# Substitutions in a nanobody against 6-carboxy-5,6,7,8-tetrahydropterin synthase

The target is bacterial 6-carboxy-5,6,7,8-tetrahydropterin synthase.

Target sequence: MYVRGEKMKVKIGKEFVWQMSHRLPFHKGLCSNIHGHTYKLRVSIVGEPDENGFLIDFYELMSAVQPIIDQLDHSFVVDSNDTEVIEFLRKNNFRYVIIPSTTTSENLAFWIANQIVEKFQKYPNLEKLIVRFYETFDSFAEVELPLR

Starting nanobody, numbered sequentially along the chain: QVQLQESGGGLVQAGGSLRLSCAASGRTFSLMNMGWYRQAPGKEREFVATINIDGDTNYADSVKGRFTISRDNAKNTVYLQMNSLKPEDTAVYYCAASLLYNPDDIRPRESWFFYWGQGTQVTVSS

The two are predicted to dock like this:
């Protein structure tokens, strides 16, 4: 479909919500304490609809993302360098996910985007992945990755 | 970022043995749960074996007693010793790694593993 001689670009997205704990051990304020948030993630893709009018099926979008959300839900997300917390989690048989960075909203957005980006690269009509990561209802970090 | 490189695949006669190796990059190997998966032509990728950070192992029923997974944290390497090989074991074998723990699920799921190697071919001839 064309508008003014250009192909139509469409964005579709889905939101995911879960509860997760973390801490920022370097932080000089309250975030150095163990605490949790109700996180929200908006995953959007941008591209040209196919001959049937789809960017992709919403079930395909969900299937690409839901597995990582399921593993984060009710888990402690922990920096690989936070060895004291890792030992506590292991000793007490708690759910956890280790990432190779501090657990700031920026780093979590990057980490999630990198975990899912390949699942969208197989679709030739998709051009861009957008991951917006909310740690509160109004504060977010956003990552944009090309899919070409 | 974690990178995984498999080696040790090849052609072997039925009843023979092979040892696969998977070298992991980075300083987080001792925190990783490691696994082997395989994919035969025209089939879905299937679970073979896992070893967690404590050394506990799990095996698919089809390989139990014949295959042994082990790890060497000093070398950042996980191994799969494959004995009594059958033509049905012919597949591309993938090394996989996870930095997560879920005590509520006793069977490893493919979705637990975020890092994958490129695979190594194992071919078992009659």
């Amino acid at each position: 479909m064309y508008v003014r001689g250009e192909k139509m670009k469409v964005k579709i997205g889905k939101e995911f919500v879960w509860q997760m704990s973390h801490r920022l051990p370097f932080h000089k304020g309250l975030c150095s304490n163990i605490h949790g948030h109700t996180y929200k993630l908006r995953v959007s893709i941008v591209g040209e609809p196919d001959e049937n009018g789809f960017l992709i099926d919403f079930y395909e979008l969900m299937s690409a993302v839901q597995p990582i959300i399921d593993q984060l839900d009710h888990s402690f997300v922990v920096d690989s360098n936070d060895t004291e917390v890792i030992e506590f989690l292991r000793k007490n048989n708690f759910r956890y996910v280790i990432i190779p960075s501090t657990t700031t909203s920026e780093n979590l957005a990057f980490w999630i985007a990198n975990q899912i980006v390949e699942k969208f690269q197989k679709y030739p009509n998709l051009e861009k992945l957008i991951v917006r990561f909310y740690e509160t209802f109004d504060s977010f970090a956003e990552v944009e990755l090309p899919l070409r | 970022q974690v990178q995984l490189q498999e080696s040790g695949g090849g052609l072997v006669q039925a009843g023979g043995s092979l040892r696969l190796s998977c070298a992991a990059s980075g300083r987080t190997f001792s925190l990783m749960n490691m696994g082997w998966y395989r994919q035969a032509p025209g089939k879905e990728r299937e679970f073979v074996a896992t070893i967690n950070i404590d050394g506990d192992t799990n095996y698919a029923d089809s390989v139990k007693g014949r295959f042994t997974i082990s790890r060497d944290n000093a070398k950042n390497t996980v191994y799969l010793q494959m004995n009594s090989l059958k033509p049905e074991d012919t597949a591309v074998y993938y090394c996989a790694a996870s930095l997560l723990y879920n005590p509520d699920d006793i069977r490893p799921r493919e979705s637990w593993f975020f890092y994958w190697g490129q695979g190594t071919q194992v071919t078992v001839s009659s």

All structures and binding effects described here come from computation, not from measurement.

## Leu100→Ile and Asn102→Ala

Q: What do Leu100→Ile and Asn102→Ala do together in the binder's CDR3 loop?

A: The pair is predicted to impair binding. Originally, Leu100 rests against target Gln71 and Val97, and Asn102 hydrogen-bonds to target Arg95. The mutant cannot be placed reliably, and neither substitution can be blamed alone. The starting design remains the current lead.

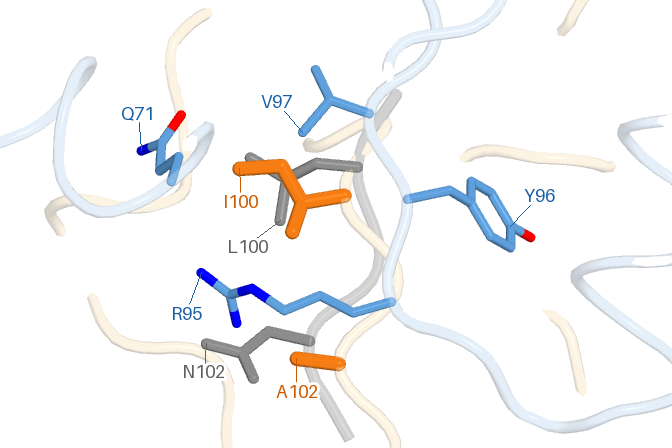
Leu100→Ile and Asn102→Ala, with old side chains gray, new ones orange, and target Gln71, Arg95, Tyr96 and Val97 blue. Dashes in these pictures mark polar contacts in a single prediction; a bond that most other predictions lack is treated as absent in the text.

## Ile53→Tyr

Q: How does Ile53→Tyr fare in CDR2?

A: Predicted binding is about the same. Both side chains lie against target Arg90. That arginine gains a backbone hydrogen bond with binder Leu31 but loses its salt bridge to binder Asp54, changes that may cancel. Ile53 stays.

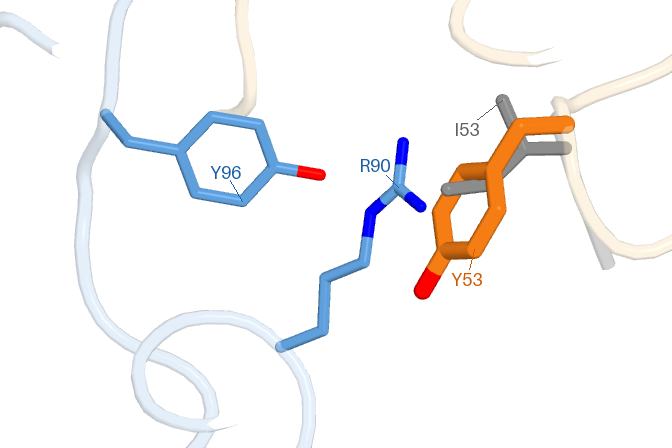
Ile53→Tyr beside target Arg90 and Tyr96.

## Leu99→Thr

Q: What happens with Leu99→Thr in CDR3?

A: This substitution is predicted to improve binding. Like leucine, threonine touches target Ile98 and pairs with it backbone to backbone. Its hydroxyl adds a hydrogen bond to the Ile98 backbone, a likely source of the gain. This mutant becomes the current lead.

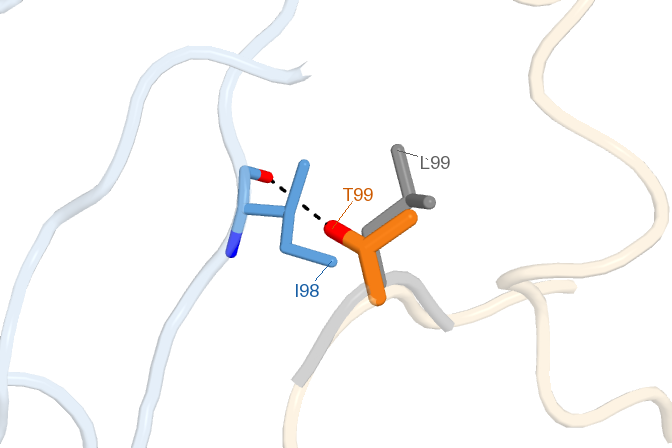
Leu99→Thr beside target Ile98.

## Tyr101→Phe

Q: What is the effect of Tyr101→Phe, which removes a CDR3 hydroxyl?

A: It is predicted to leave binding essentially unchanged. The hydrogen bond to target Asn93 disappears, but the ring still covers target Asn93, Phe94 and Tyr96, and the backbone still bonds to Tyr96. The hydroxyl seems dispensable, though the current lead keeps it.

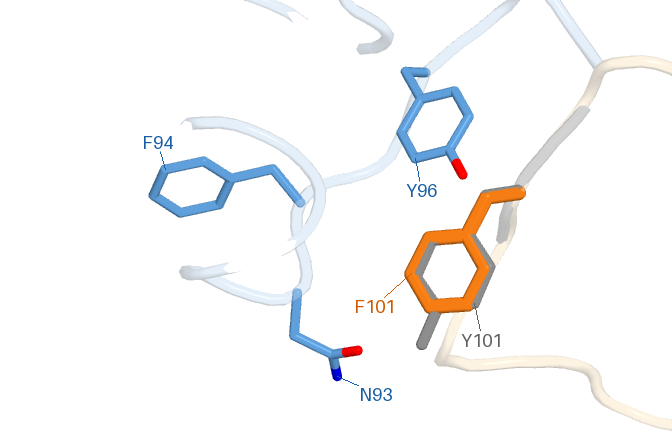
Tyr101→Phe with target Asn93, Phe94 and Tyr96.

## Phe114→Tyr

Q: And Phe114→Tyr, which adds a hydroxyl later in CDR3?

A: This is predicted to impair binding sharply. The ring trades target Val97 and Trp111 for Ile68 and Gln115, and binder Tyr115 loses its hydrogen bond to Trp111. This largely hydrophobic patch may accommodate a polar tip poorly.

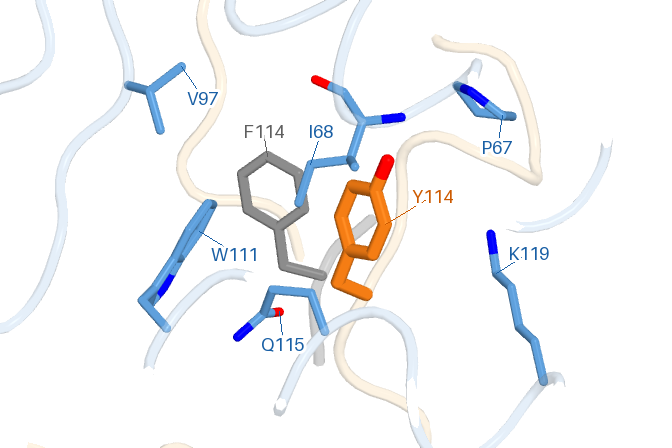
Phe114→Tyr among target residues including Ile68, Val97, Trp111 and Gln115.

## Asn102→Asp and Trp112→Asp

Q: What comes of two acidic substitutions in CDR3, Asn102→Asp and Trp112→Asp?

A: Together they are predicted to improve binding. At binder position 102, a hydrogen bond to the target's positively charged Arg95 becomes a salt bridge. Asp112 hydrogen-bonds to target Gln71, which tryptophan only grazes, and binder Ser111 gains a backbone hydrogen bond to Gln71. Either substitution could be responsible, and both enter the current lead.

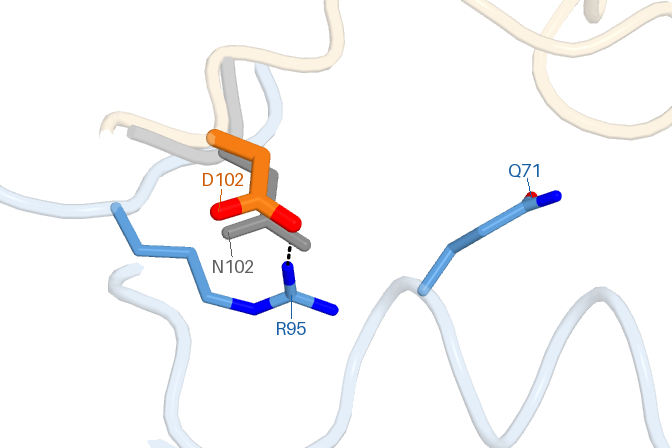
Asn102→Asp, shown with target Gln71 and Arg95.

## Pro103→Ile

Q: How does CDR3 respond to Pro103→Ile?

A: The mutant is predicted to impair binding severely. Proline sits against target Asn93 and Arg95, whereas isoleucine finds no lasting contact. Binder Asp102 also loses its salt bridge, and binder Leu100 leaves target Val97. Proline's rigid ring probably holds this stretch in shape.

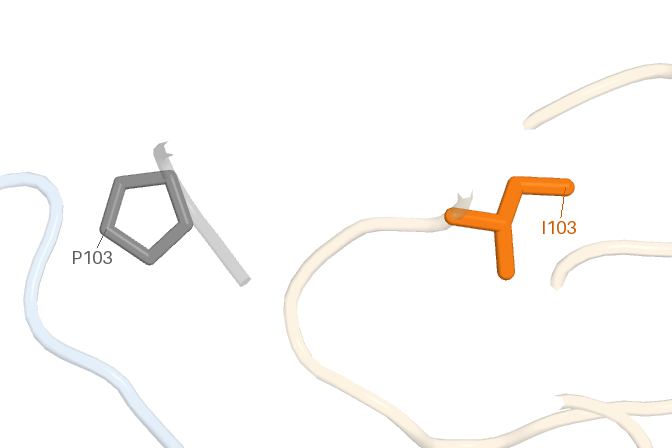
Pro103→Ile, with the old binder overlaid on the new pose.

## Phe114→Glu

Q: What does Phe114→Glu do?

A: It is predicted to impair binding greatly. Phenylalanine nestles among target Ile68, Gln71, Val97 and Trp111, while glutamate hardly reaches the surface, as might be expected of a charge facing greasy residues. Binder Thr99 also loses its backbone pairing with target Ile98.

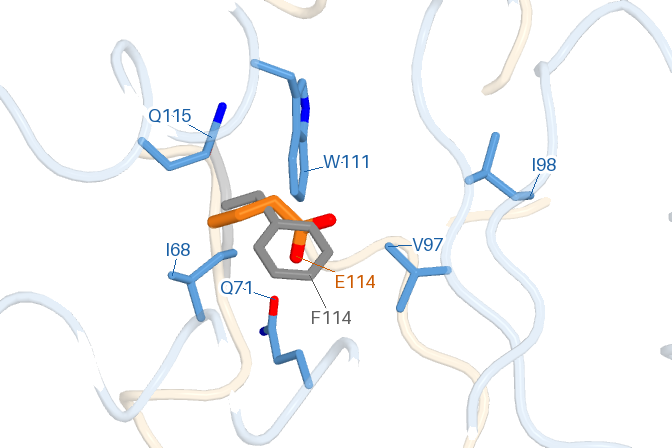
Phe114→Glu with target residues including Ile68, Gln71, Val97 and Trp111.

## Thr99→Val

Q: What about Thr99→Val, which exchanges a hydroxyl for a methyl?

A: The exchange is predicted to impair binding strongly. Valine has nearly the same shape and retains both packing and backbone pairing with target Ile98, but cannot make the side-chain hydrogen bond. That points to the hydroxyl's importance, although binder Phe114 also loses contact with target Val97.

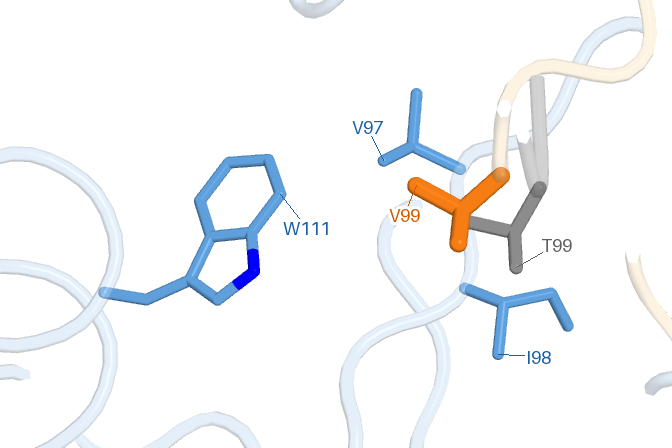
Thr99→Val with target Val97, Ile98 and Trp111.

## Ile53→Tyr and Tyr115→Val

Q: What happens when Ile53→Tyr accompanies Tyr115→Val in CDR3?

A: The combination is predicted to impair binding severely. In the current lead, Ile53 touches target Arg90 and Tyr115 hydrogen-bonds to target Trp111. The mutant yields no dependable structure of the complex. Since Ile53→Tyr alone is neutral in the starting design, Val115 is the likelier cause.

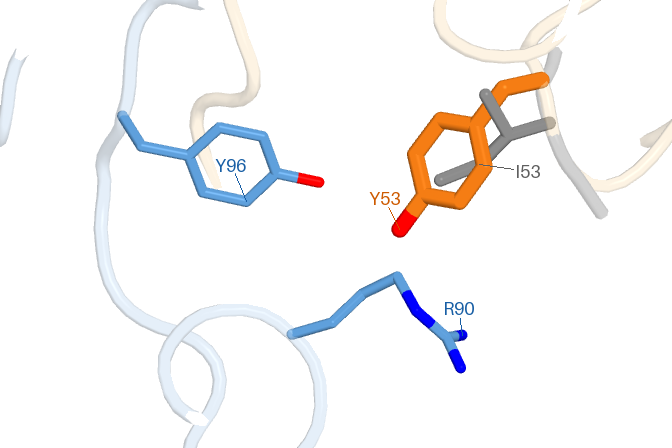
Ile53→Tyr from the double mutant, with target Arg90 and Tyr96.

## Tyr101→Ile

Q: How does Tyr101→Ile compare with the current lead?

A: Isoleucine is predicted to impair binding. It keeps the backbone bond and packing with target Tyr96 but gives up Asn93 and Phe94. Because phenylalanine is tolerated here, the broad ring appears to matter more than the hydroxyl.

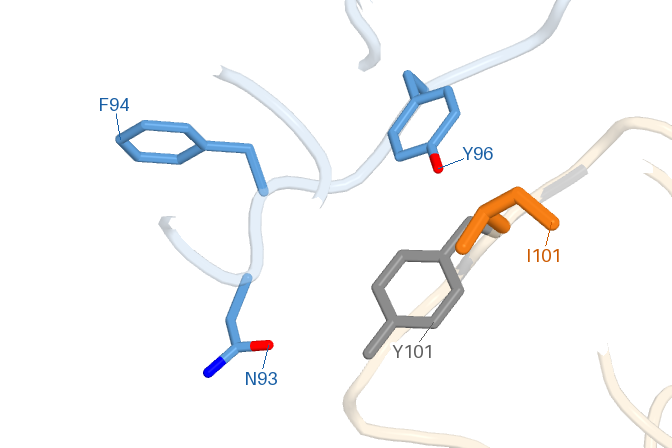
Tyr101→Ile with target Asn93, Phe94 and Tyr96.

## Ser98→Thr

Q: What follows from Ser98→Thr, near the start of CDR3?

A: The added methyl is predicted to improve binding. Neither residue contacts the target consistently. Binder Phe114 picks up packing with target Gln115, so an indirect effect on loop shape is possible, but the contacts do not settle the cause. Thr98 joins the current lead.

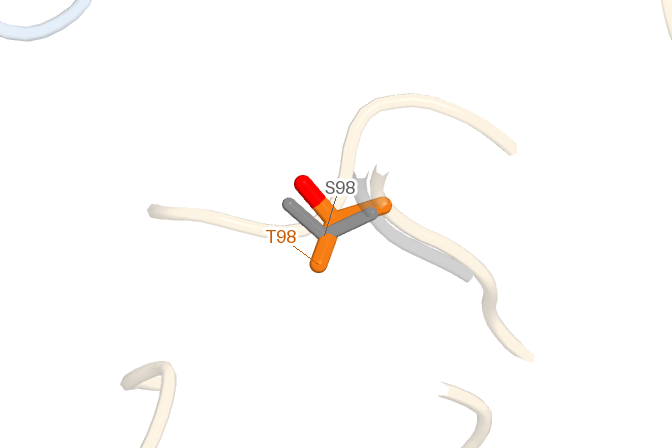
Ser98→Thr in the binder.

## Ile53→Tyr in the current lead

Q: How does Ile53→Tyr behave alone in this background?

A: Again, little change in binding is predicted. Target Arg90 still touches the side chain and swaps its salt bridge to binder Asp54 for a backbone hydrogen bond with binder Leu31. This time Leu31 also loses contact with target Ile86. Isoleucine is retained.

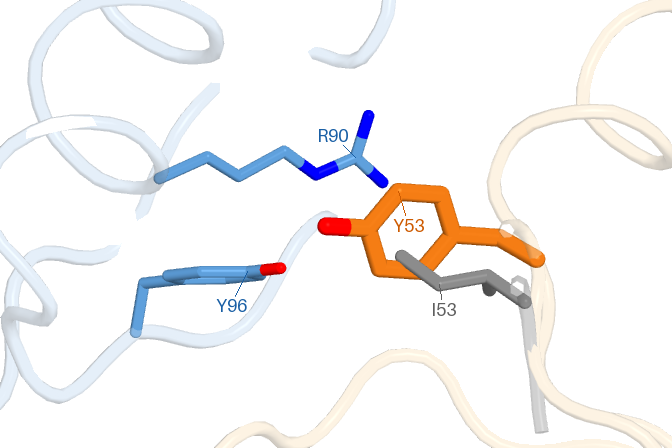
Ile53→Tyr near target Arg90 and Tyr96.

## Tyr115→Trp

Q: What does the larger ring of Tyr115→Trp do?

A: It is predicted to impair binding. Tyrosine hydrogen-bonds to target Trp111, whereas tryptophan merely brushes target Trp111 and Gln115. Extra aromatic surface apparently does not replace a well-placed hydroxyl.

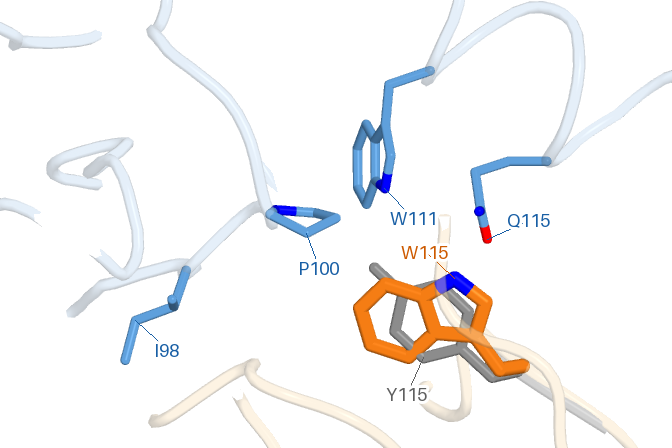
Tyr115→Trp with target Ile98, Pro100, Trp111 and Gln115.

## Thr99→Met and Tyr101→Val

Q: How do Thr99→Met and Tyr101→Val fare together?

A: They are predicted to impair binding sharply. Methionine touches target Ile98 and pairs with its backbone, but lacks threonine's side-chain hydrogen bond. Valine holds target Tyr96 while abandoning Asn93 and Phe94. Binder Phe114 and Tyr115 also lose contacts. Both substitutions plausibly contribute, in unknown shares.

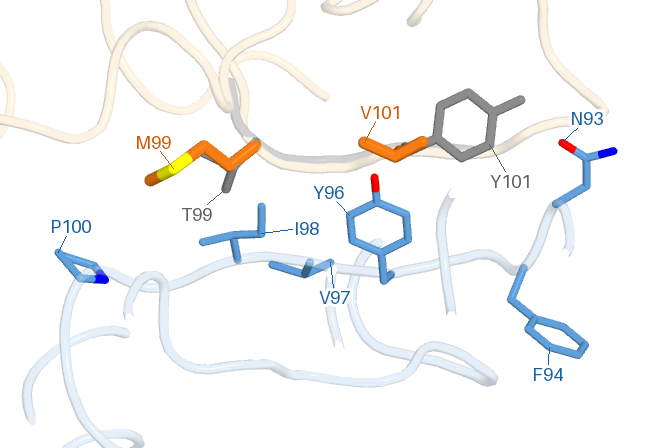
Thr99→Met and Tyr101→Val with target residues including Asn93, Phe94, Tyr96 and Ile98.

## Thr99→Leu

Q: What if Thr99→Leu restores the starting residue?

A: The reversal is predicted to impair binding greatly. No trustworthy placement emerges, so the new contacts are unknown. Leucine's side chain cannot hydrogen-bond to the backbone of target Ile98, which fits the other results at this position. Thr99 stays.

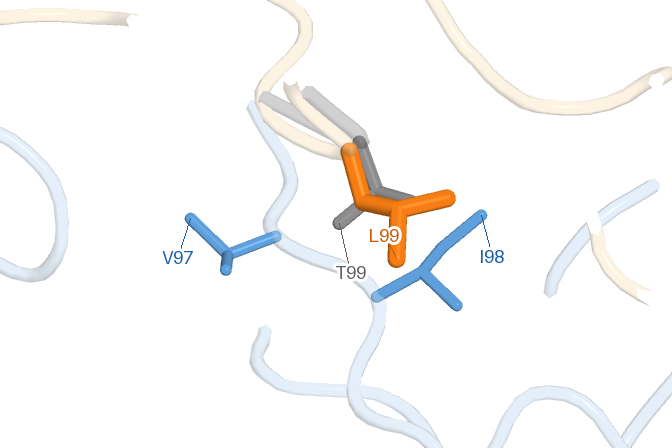
Thr99→Leu with target Val97 and Ile98.

## The resulting design

The best design carries Ser98→Thr, Leu99→Thr, Asn102→Asp and Trp112→Asp. Together they are predicted to improve binding greatly over the start.

Final sequence: QVQLQESGGGLVQAGGSLRLSCAASGRTFSLMNMGWYRQAPGKEREFVATINIDGDTNYADSVKGRFTISRDNAKNTVYLQMNSLKPEDTAVYYCAATTLYDPDDIRPRESDFFYWGQGTQVTVSS

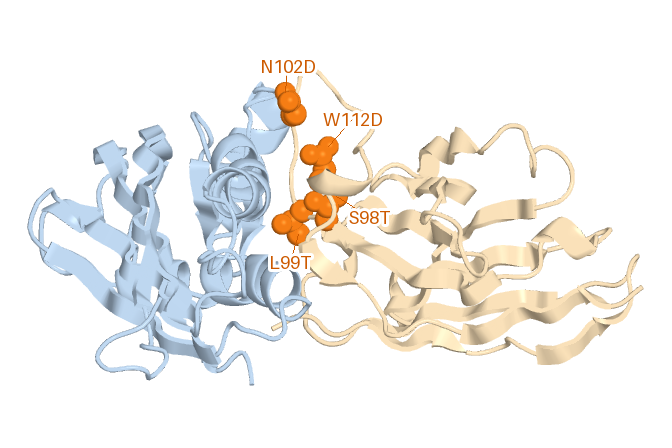
The final complex, with the target pale blue, the binder pale orange and the substituted side chains as orange spheres.

## What this target wants from a binder

The predictions favor a CDR3 that runs along the target strand from Tyr96 to Ile98. On the binder, that means threonine at 99 to hydrogen-bond to the strand's backbone, an aromatic ring at 101, and proline at 103. Threonine is also preferred to serine at binder position 98, for unclear reasons.

Around that core, the predictions favor binder Phe114 against the hydrophobic patch of target Ile68, Val97 and Trp111, with binder Tyr115 bonding to Trp111. Aspartates at binder positions 102 and 112, facing target Arg95 and Gln71, are favored as a pair. Tyrosine at binder position 53 offers no predicted advantage.

The binder substitutions to avoid, by these predictions, are hydrophobic residues at 99, branched aliphatic residues at 101 or 103, a hydroxyl or negative charge at 114, and replacements that break the hydrogen bond from Tyr115.